The target is a fungal-type protein kinase domain-containing protein from Agaricomycetes.

Target sequence: MTSSWPPYILEQFDTIAPQVGQHDATEYYGPYNGLLAELFPSSEHFMIVPPHKHPGHPHAGVDDFPTSFIVRRDEHPVFFVEIKPSSHLDTITTRNAADREMRERFEALSTRVKIPTLYGISAIGTNICVYAYQTESGEIAPRVIEKDARTVEDGVPVTRWRLDITTAEGEQRIWEIVNEVKVMCSRQL

Starting minibinder: PSSSSSDYARRLRELEEEFRRQEATYEEQIADAKANGGDVEEVAEELSFFVSIFLRRAAKLARYYLQ

This is the structural model for those sequences.
Amino acid sequence: MTSSWPPYILEQFDTIAPQVGQHDATEYYGPYNGLLAELFPSSEHFMIVPPHKHPGHPHAGVDDFPTSFIVRRDEHPVFFVEIKPSSHLDTITTRNAADREMRERFEALSTRVKIPTLYGISAIGTNICVYAYQTESGEIAPRVIEKDARTVEDGVPVTRWRLDITTAEGEQRIWEIVNEVKVMCSRQL
Amino acid sequence: PSSSSSDYARRLRELEEEFRRQEATYEEQIADAKANGGDVEEVAEELSFFVSIFLRRAAKLARYYLQ
């Protein structure tokens, strides 16, 4: 199966140099924005909200999402991508932080969700982990790793990010999720 | 001047050093799993995947600096 991603977007991912250590993820924002525009076009009434931090406005109570792209339809979140630099895949500490931040994002968004499942993508560079929040039960998959287990001290395994968004397999998984999101959105009419 | 060849060598060394640290950690986890009846195959899968990540990064680094 061949990838259907636009080649110019794949080239943008390929031009981002590998880096060791802590780096910001802003070089990934362009190509991820391009993918989201392919997946959730404005002609279908989706709005892609890029990462932002609200200024210190004294009257604003809006949540900051400084590393997330959030997709909205009818002012409600329907999908999001949390982006981290590729080097964050390397250590238990950074993978645990990525997992924790996903769960915090779901909590921040949960009261605004109007579809049965909110999907979120943890993207560490091009490697991705798909998360799903079930609004009825409040459960998030994949589940948190329990602290009391001996493996909890080892943290979130790197294999949770085994999918690469630039490959045919990663693209197929993303389209499966996006099509499910669009079905859910159509039922909320 | 700080040539792209010098910068490439430094960055490749950094990748290799990080890889060696992570490989050693996974090998310790494999030994622990063997000794304690843990899931050796799961940890070995993590190491195998991490090796693939390192190889892709090294290849990408070479393309970035040497093309």
């Amino acid at each position: 199966m061949t990838s259907s991603w636009p080649p110019y977007i794949l080239e943008q991912f390929d031009t981002i140099a590998p880096q060791v250590g802590q780096h910001d993820a802003t070089e990934y924002y362009g190509p991820y924005n391009g993918l989201l525009a392919e997946l959730f076009p404005s002609s279908e009434h989706f709005m892609i909200v890029p990462p932002h931090k609200h200024p210190g406005h004294p009257h604003a109570g809006v949540d900051d999402f400084p590393t997330s792209f959030i997709v909205r339809r009818d002012e409600h979140p329907v999908f999001f991508v949390e982006i981290k630099p590729s080097s964050h895949l390397d250590t238990i500490t950074t993978r645990n932080a990525a997992d924790r931040e996903m769960r915090e994002r779901f909590e921040a968004l949960s009261t605004r969700v109007k579809i049965p499942t909110l999907y979120g993508i943890s993207a560490i560079g091009t490697n991705i982990c798909v998360y799903a929040y079930q609004t009825e039960s409040g459960e998030i998959a994949p589940r948190v790793i329990e602290k009391d287990a001996r493996t909890v001290e080892d943290g979130v395994p790197v294999t949770r990010w085994r999918l690469d968004i630039t490959t045919a397999e990663g693209e197929q998984r993303i389209w499966e999720i996006v099509n499910e999101v669009k079905v859910m959105c159509s039922r909320q009419l | 001047p700080s040539s792209s060849s010098s910068d490439y060598a430094r960055r490749l060394r950094e990748l290799e050093e990080e890889f060696r640290r992570q490989e050693a950690t996974y090998e310790e986890q494999i030994a622990d799993a063997k000794a304690n009846g843990g899931d050796v195959e799961e940890v070995a899968e993590e190491l195998s995947f991490f090796v693939s990540i390192f190889l892709r990064r090294a290849a990408k680094l070479a393309r970035y600096y040497l093309q």

All structures and binding effects here were computed rather than measured, and the predictions may be mistaken.

## Mutant 1

The substitutions were R10->A/R11->Y/E42->S/V43->L. Of the old residues, only R11, in helix 1, engaged the target, hydrogen-bonding to its P18 backbone. The set was computed to be favorable and became the working design. Y11 rested against target Q19, L43 grazed target E153, and binder E46 gained a hydrogen bond to the target's V158 backbone. A broad ring may suit the loop around Q19, though no substitution was tested alone.

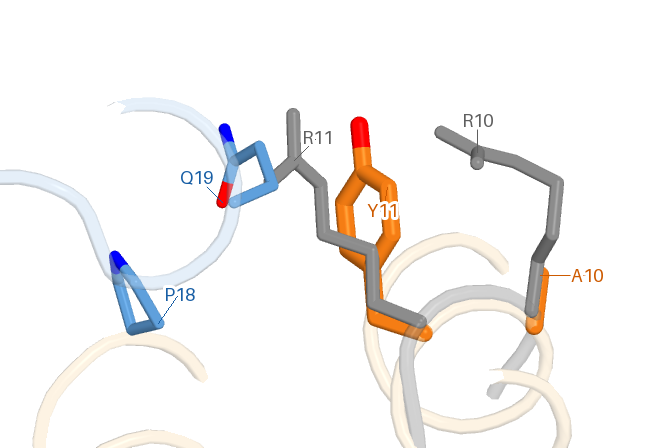
R11->Y and R10->A near target P18 and Q19, with old side chains gray, new ones orange and target residues blue. These views use one predicted model apiece and draw its polar contacts as dashes; only those that persist from model to model count as bonds in the text.

## Mutant 2

In Y11->M/E18->I/E46->G/K60->F, Y11 had touched target Q19 and E18 had sat near target D90. In helix 2, E46 had covered target P157 to T159, and K60 had hydrogen-bonded to the target's F13 and I16 backbone. The computed effect was strongly unfavorable. M11 reached target V20 and I18 met D90, but G46 kept little contact and F60 merely leaned on target A17 and P18. Phenylalanine cannot replace lysine's hydrogen bonds, and glycine destabilizes helices, so either could be responsible.

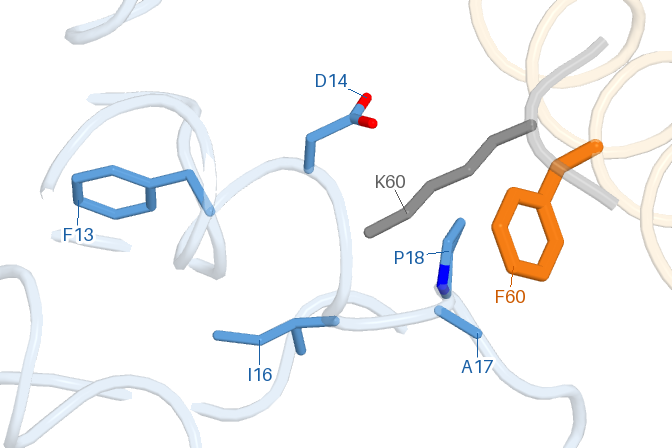
K60->F with target F13, D14, I16, A17 and P18.

## Mutant 3

Y11->E/E18->H/D32->V/F50->N replaced the ring against target Q19, two residues beside target D90 (E18 and F50), and the unengaged D32. The result was computed to be neutral, and the working design stayed. E11 hydrogen-bonded to Q19 and H18 to D90, while N50 lost contact and binder E45 lost its salt bridge to target R162. Either the gains offset the losses or these contacts mattered little.

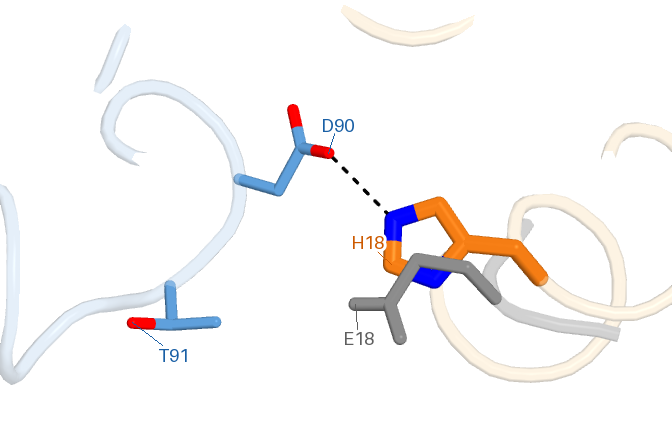
E18->H with target D90 and T91.

## Mutant 4

E46->A/F49->W/R56->G/Y64->V ran along helix 2. E46 and F49 had covered much of the target's P157 to R162 stretch, R56 had paired with target D164, and Y64 had lain over target A17 and P18. This was computed to be highly unfavorable. The binder could not be placed reliably, so contacts could not explain the result, although three interface side chains had shrunk at once.

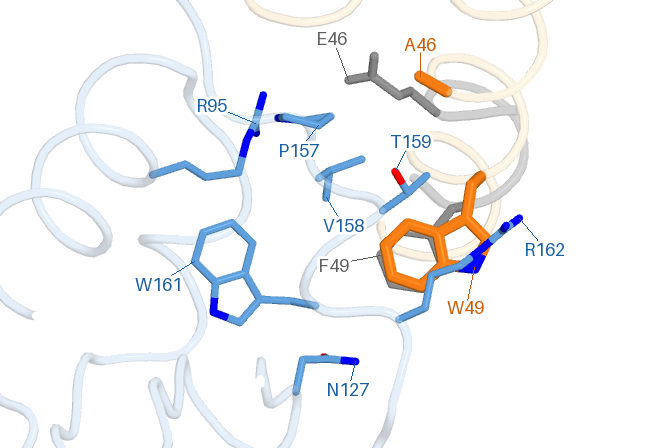
F49->W and E46->A with target R95, N127, P157 to T159, W161 and R162.

## Mutant 5

Before Y11->Q/Q22->N/K60->R/Y65->L, both tyrosines had contacted target Q19, Q22 had hydrogen-bonded to the target's D90 backbone, and K60 to that of F13 and I16. The calculation rated the mutant unfavorable. Q11 and N22 only brushed the target and L65 left it. R60 kept the I16 bond but not the F13 bond, suggesting that lysine's compact amino group fitted these carbonyls better than arginine's flat tip.

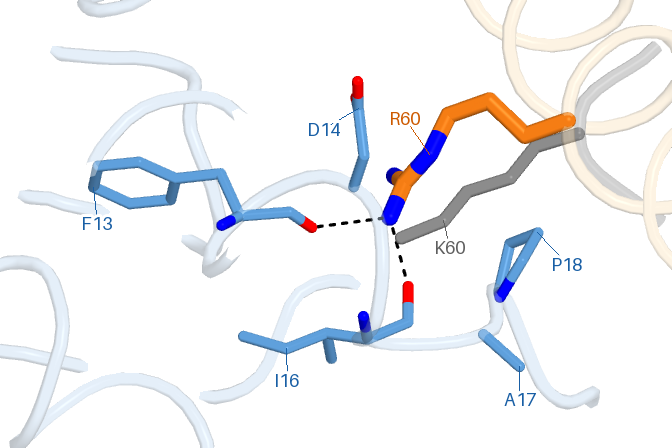
K60->R with target F13, D14, I16, A17 and P18.

## Mutant 6

Y11->V/E14->R/F49->Y/Y65->K changed the two tyrosines at target Q19, the unengaged E14, and F49, which sat against target V158, T159, W161 and R162. It was computed to be very unfavorable. Y49 kept those neighbors and added hydrogen bonds to target N127 and the W161 backbone, while R14 reached target V20. Neither V11 nor K65 held Q19, however. That loss, or the cost of burying a hydroxyl, may have outweighed the new bonds.

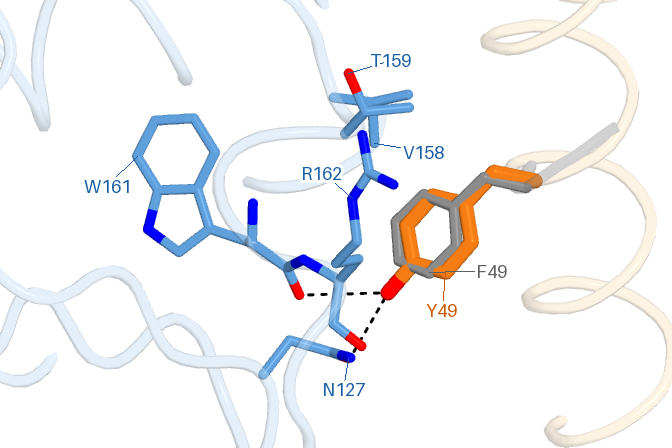
F49->Y with target N127, V158, T159, W161 and R162.

## Mutant 7

With E18->L/F49->A/F50->I/R57->K, F49 was replaced along with three residues around target D90. One of these, R57, had both paired with D90 and hydrogen-bonded to the target's S86 backbone. A large unfavorable effect was computed, and the binder shifted. L18 met D90 and I50 met target V158, but A49 lost target V158 and W161, and K57 kept only the salt bridge. Position 49 probably needed more bulk, and position 57 arginine's extra hydrogen-bond donors.

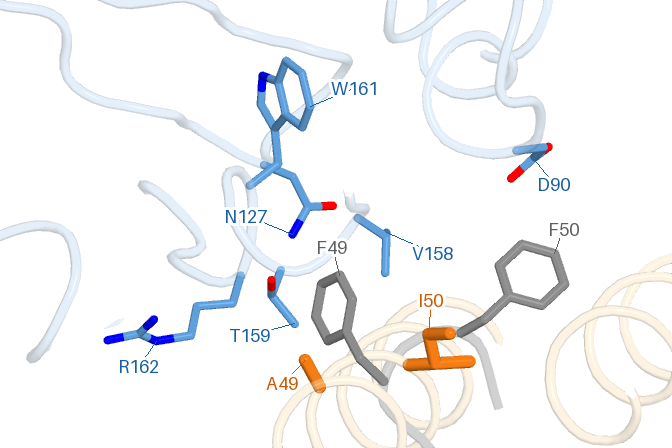
F49->A and F50->I with target D90, N127, V158, T159, W161 and R162.

## Mutant 8

The substitutions were Y11->H/Q22->K/D32->M/F50->R. Y11 had touched target Q19, Q22 and F50 had touched target D90, and D32 had been free. The combination was computed to be unfavorable. H11 moved to target V20 and K22 kept the D90 backbone bond, but R50 approached target R95, and binder E46 lost its bond to target V158. Repulsion between the two arginines was a plausible cause.

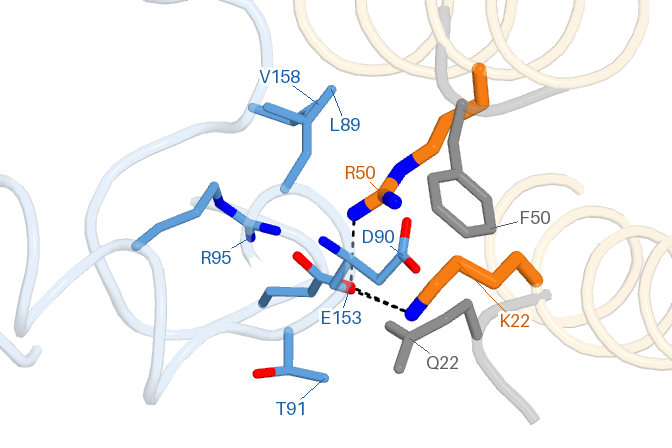
F50->R and Q22->K with target L89, D90, T91, R95, E153 and V158.

## Mutant 9

L43->K/R57->E/L61->M/R63->E altered residues touching target E153 (lightly), S86 and D90, P18, and D14, respectively. The prediction was strongly unfavorable. No dependable complex emerged, so the new contacts were unknown. Both arginines had paired with target aspartates, and glutamates would be expected to repel those partners.

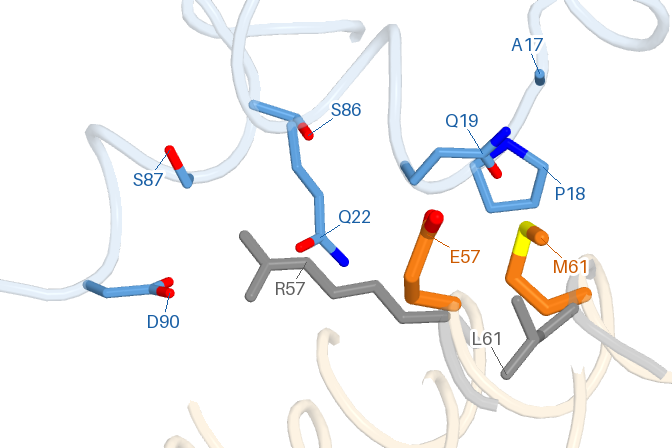
R57->E and L61->M laid onto the earlier design's pose, with target A17 to Q19, Q22, S86, S87 and D90.

## Mutant 10

In E14->A/Q22->L/L61->V/R63->D, E14 had been unengaged, Q22 had bonded to the target's D90 backbone, L61 had touched target P18, and R63 had paired with target D14. Essentially no change was computed, and the mutant was not kept. A14 met target V20 and V61 still reached P18, while both polar interactions disappeared. They therefore seemed dispensable, which pointed to R57->E as the more damaging charge reversal in mutant 9.

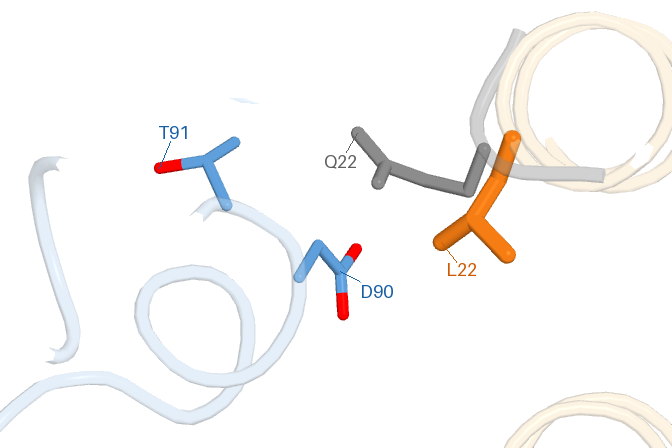
Q22->L with target D90 and T91.

## Mutant 11

L43->S/F50->Y/L61->M/Y64->G replaced a light contact with target E153, the ring against target D90, and two residues over target P18, of which Y64 also covered A17. These were computed to be markedly unfavorable. Y50 gained a hydrogen bond to the D90 backbone and M61 kept P18, but S43 and G64 touched nothing. Losing the Y64 ring for a poor helix former was a likely cost.

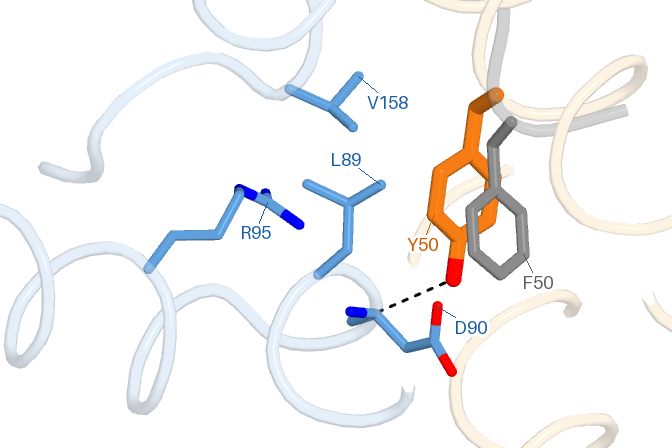
F50->Y with target L89, D90, R95 and V158.

## Mutant 12

E46->Q/F50->I/I53->L/L61->A again concerned helix 2. E46 had bonded to the target's V158 backbone but lay near the negative target E153. F50 had touched target D90, I53 had skimmed target L89 and N127, and L61 had met target P18. The outcome was computed to be favorable, giving a new working design.

Q46 kept the packing and hydrogen bond without the charge, L53 settled against L89, and I50 only grazed V158. A61 still touched P18, which binder Y11 now reached too. Reduced repulsion and better hydrophobic fit may both have helped.

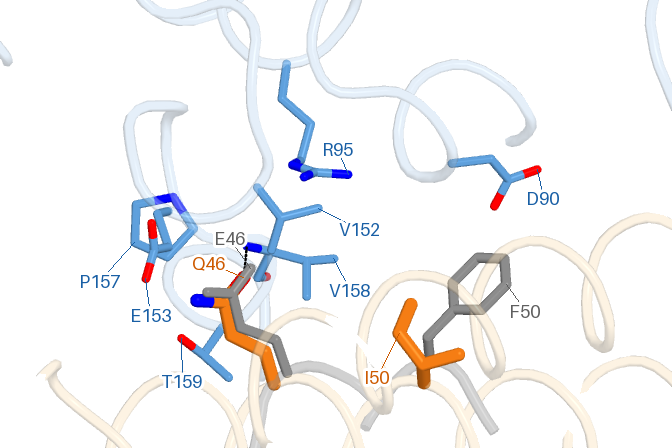
E46->Q and F50->I with target D90, R95, V152, E153 and P157 to T159.

## Mutant 13

Q22->G/Q29->R/R56->S/R57->S changed two glutamines lightly touching the target (at D90, and at V152 and E153) and the arginines paired with target D164 and D90. Computation found it very unfavorable. R29 formed a salt bridge with target D154, but positions 22, 56 and 57 lost contact, and binder K60 lost its backbone bonds. One new ion pair apparently could not replace the central ones.

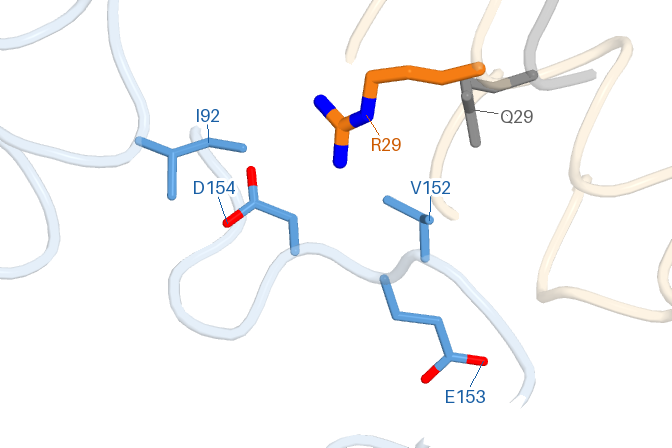
Q29->R with target I92, V152, E153 and D154.

## Mutant 14

Ahead of E18->M/Q22->M/E45->Q/R56->E, E18 and Q22 had brushed target D90, while E45 and R56 had paired with target R162 and D164. The computed effect was heavily unfavorable, leaving no trustworthy placement to inspect. Glutamate opposite D164 was the leading suspect, since the E45 salt bridge had vanished in mutant 3 without net cost.

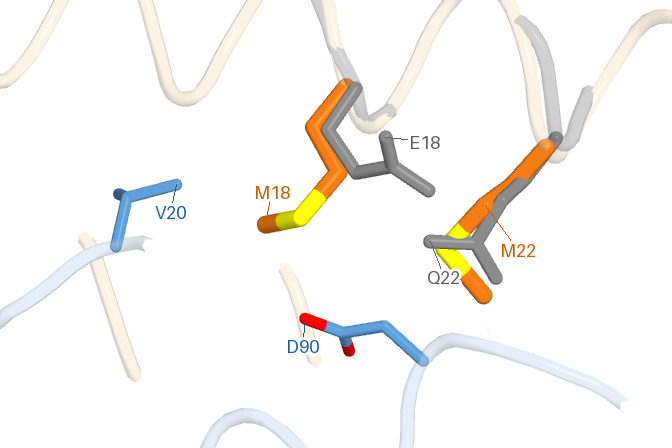
E18->M and Q22->M laid onto the earlier design's pose, with target V20 and D90.

## Mutant 15

E14->R/L15->F/E45->K/I50->L involved two residues by target V20, the partner of target R162, and a light contact with target V158. It was computed to be sharply unfavorable. R14 kept V20, but F15 and L50 were disengaged, K45 only skimmed target T159, and binder Q46 lost its hold on V158. A positive charge near R162 may have disturbed this end of the interface.

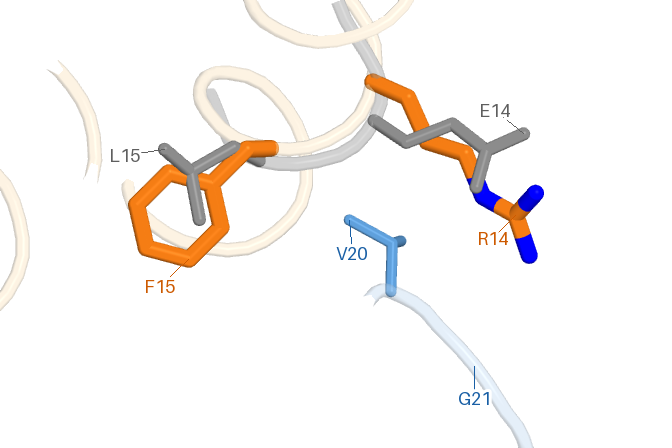
E14->R and L15->F with target V20 and G21.

## Mutant 16

In E45->Q/F49->I/K60->A/R63->N, E45 and R63 had formed salt bridges with target R162 and D14. F49 had contacted target L89, V158, T159 and R162, and K60 had bonded to the target's F13 and I16 backbone. A strongly unfavorable result was computed. The binder adopted a different pose, with I49 against target P50 and H52, and A60 and N63 unengaged. This suggested that F49 and K60 had helped fix its position.

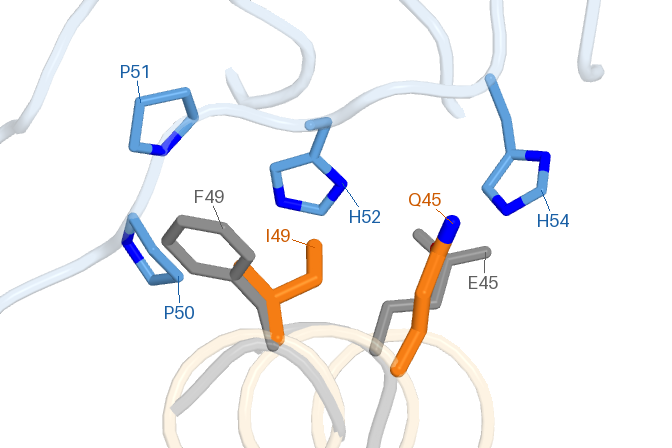
F49->I and E45->Q, with the old binder laid onto the new pose, beside target P50, P51, H52 and H54.

## Mutant 17

E14->M/L43->R/Q46->M/R57->N replaced contacts with target V20, E153, P157 to T159, and S86 and D90, respectively. The mutant was computed to be unfavorable by a wide margin. R43 paired with E153 and bonded to the target's V152 backbone, but M46 packed without the V158 hydrogen bond, and M14 and N57 lost contact. As in mutant 13, a new peripheral salt bridge apparently did not compensate for losses that included R57.

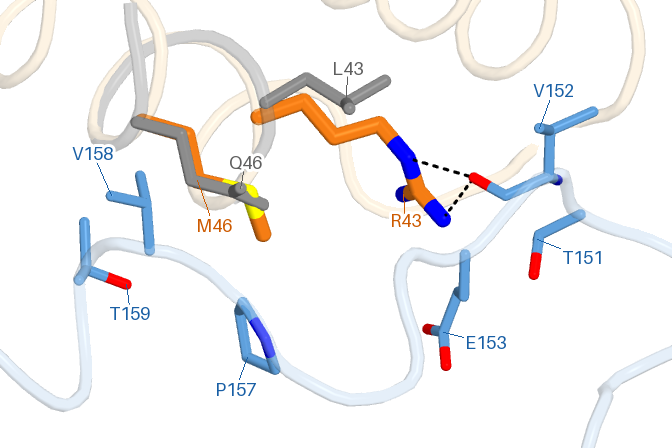
Q46->M and L43->R with target T151 to E153 and P157 to T159.

## Mutant 18

The substitutions were L15->A/E18->I/Q22->N/G38->R. L15 had grazed target V20, E18 and Q22 had grazed target D90, and G38, in the loop between the helices, had made no contact. The set was computed to be favorable and was carried forward.

A15 still brushed V20, I18 spanned V20 and D90, N22 hydrogen-bonded to the D90 backbone, and R38 paired with target E153. Removing an acid near D90 and adding a base near E153 probably suited this acidic surface. E18->I and Q22->N had each appeared in an unfavorable mutant, where accompanying substitutions may have masked any benefit.

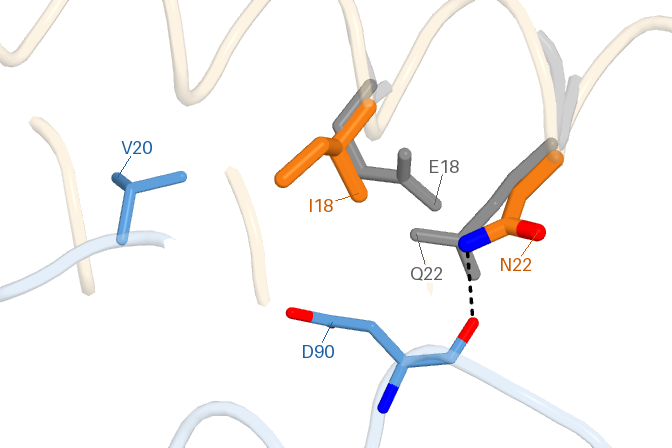
E18->I and Q22->N with target V20 and D90.

## What the predictions favor

Mutant 18, which included the substitutions from mutants 1 and 12, was the best design overall. Its interface was modelled with confidence, and it was computed to be far more favorable than the start.

Final sequence: PSSSSSDYAAYLREAEEIFRRNEATYEEQIADAKANGRDVESLAEQLSFIVSLFLRRAAKAARYYLQ

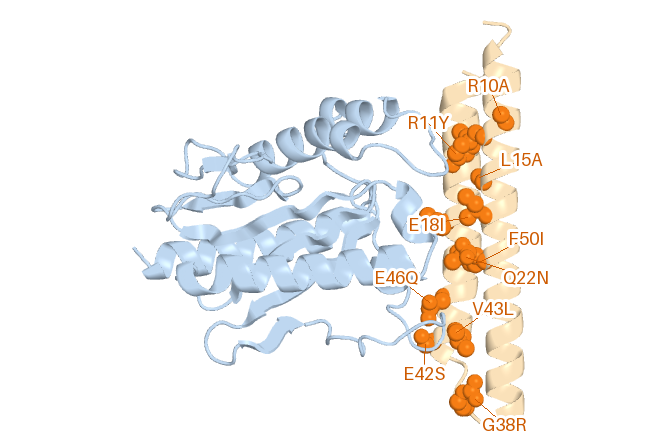
The whole final complex, with the target pale blue, the binder pale orange and side chains that differ from the start as orange spheres.

The predictions favored an interface carried by binder helix 2: phenylalanine at 49 against target V158, T159 and R162, arginines at 56 and 57 for target D164 and D90, lysine at 60 for the target's F13 and I16 backbone, and tyrosine at 64 over target A17 and P18. Every mutant altering one of these was computed to be unfavorable, though none altered it alone.

Around that core, the models preferred a neutral hydrogen-bonding side chain at 46, leucine at 53 against target L89, tyrosine at 11 along target P18 to V20, a hydrophobic residue at 18, and a positive charge at 38 near target E153. Binder positions 22, 50, 61 and 63 looked more tolerant.

The predictions argued against acids at binder 56 or 57, positive charges at 45 or 50 near target R162 and R95, glycine within the helices, and trading core contacts for new ones at the rim.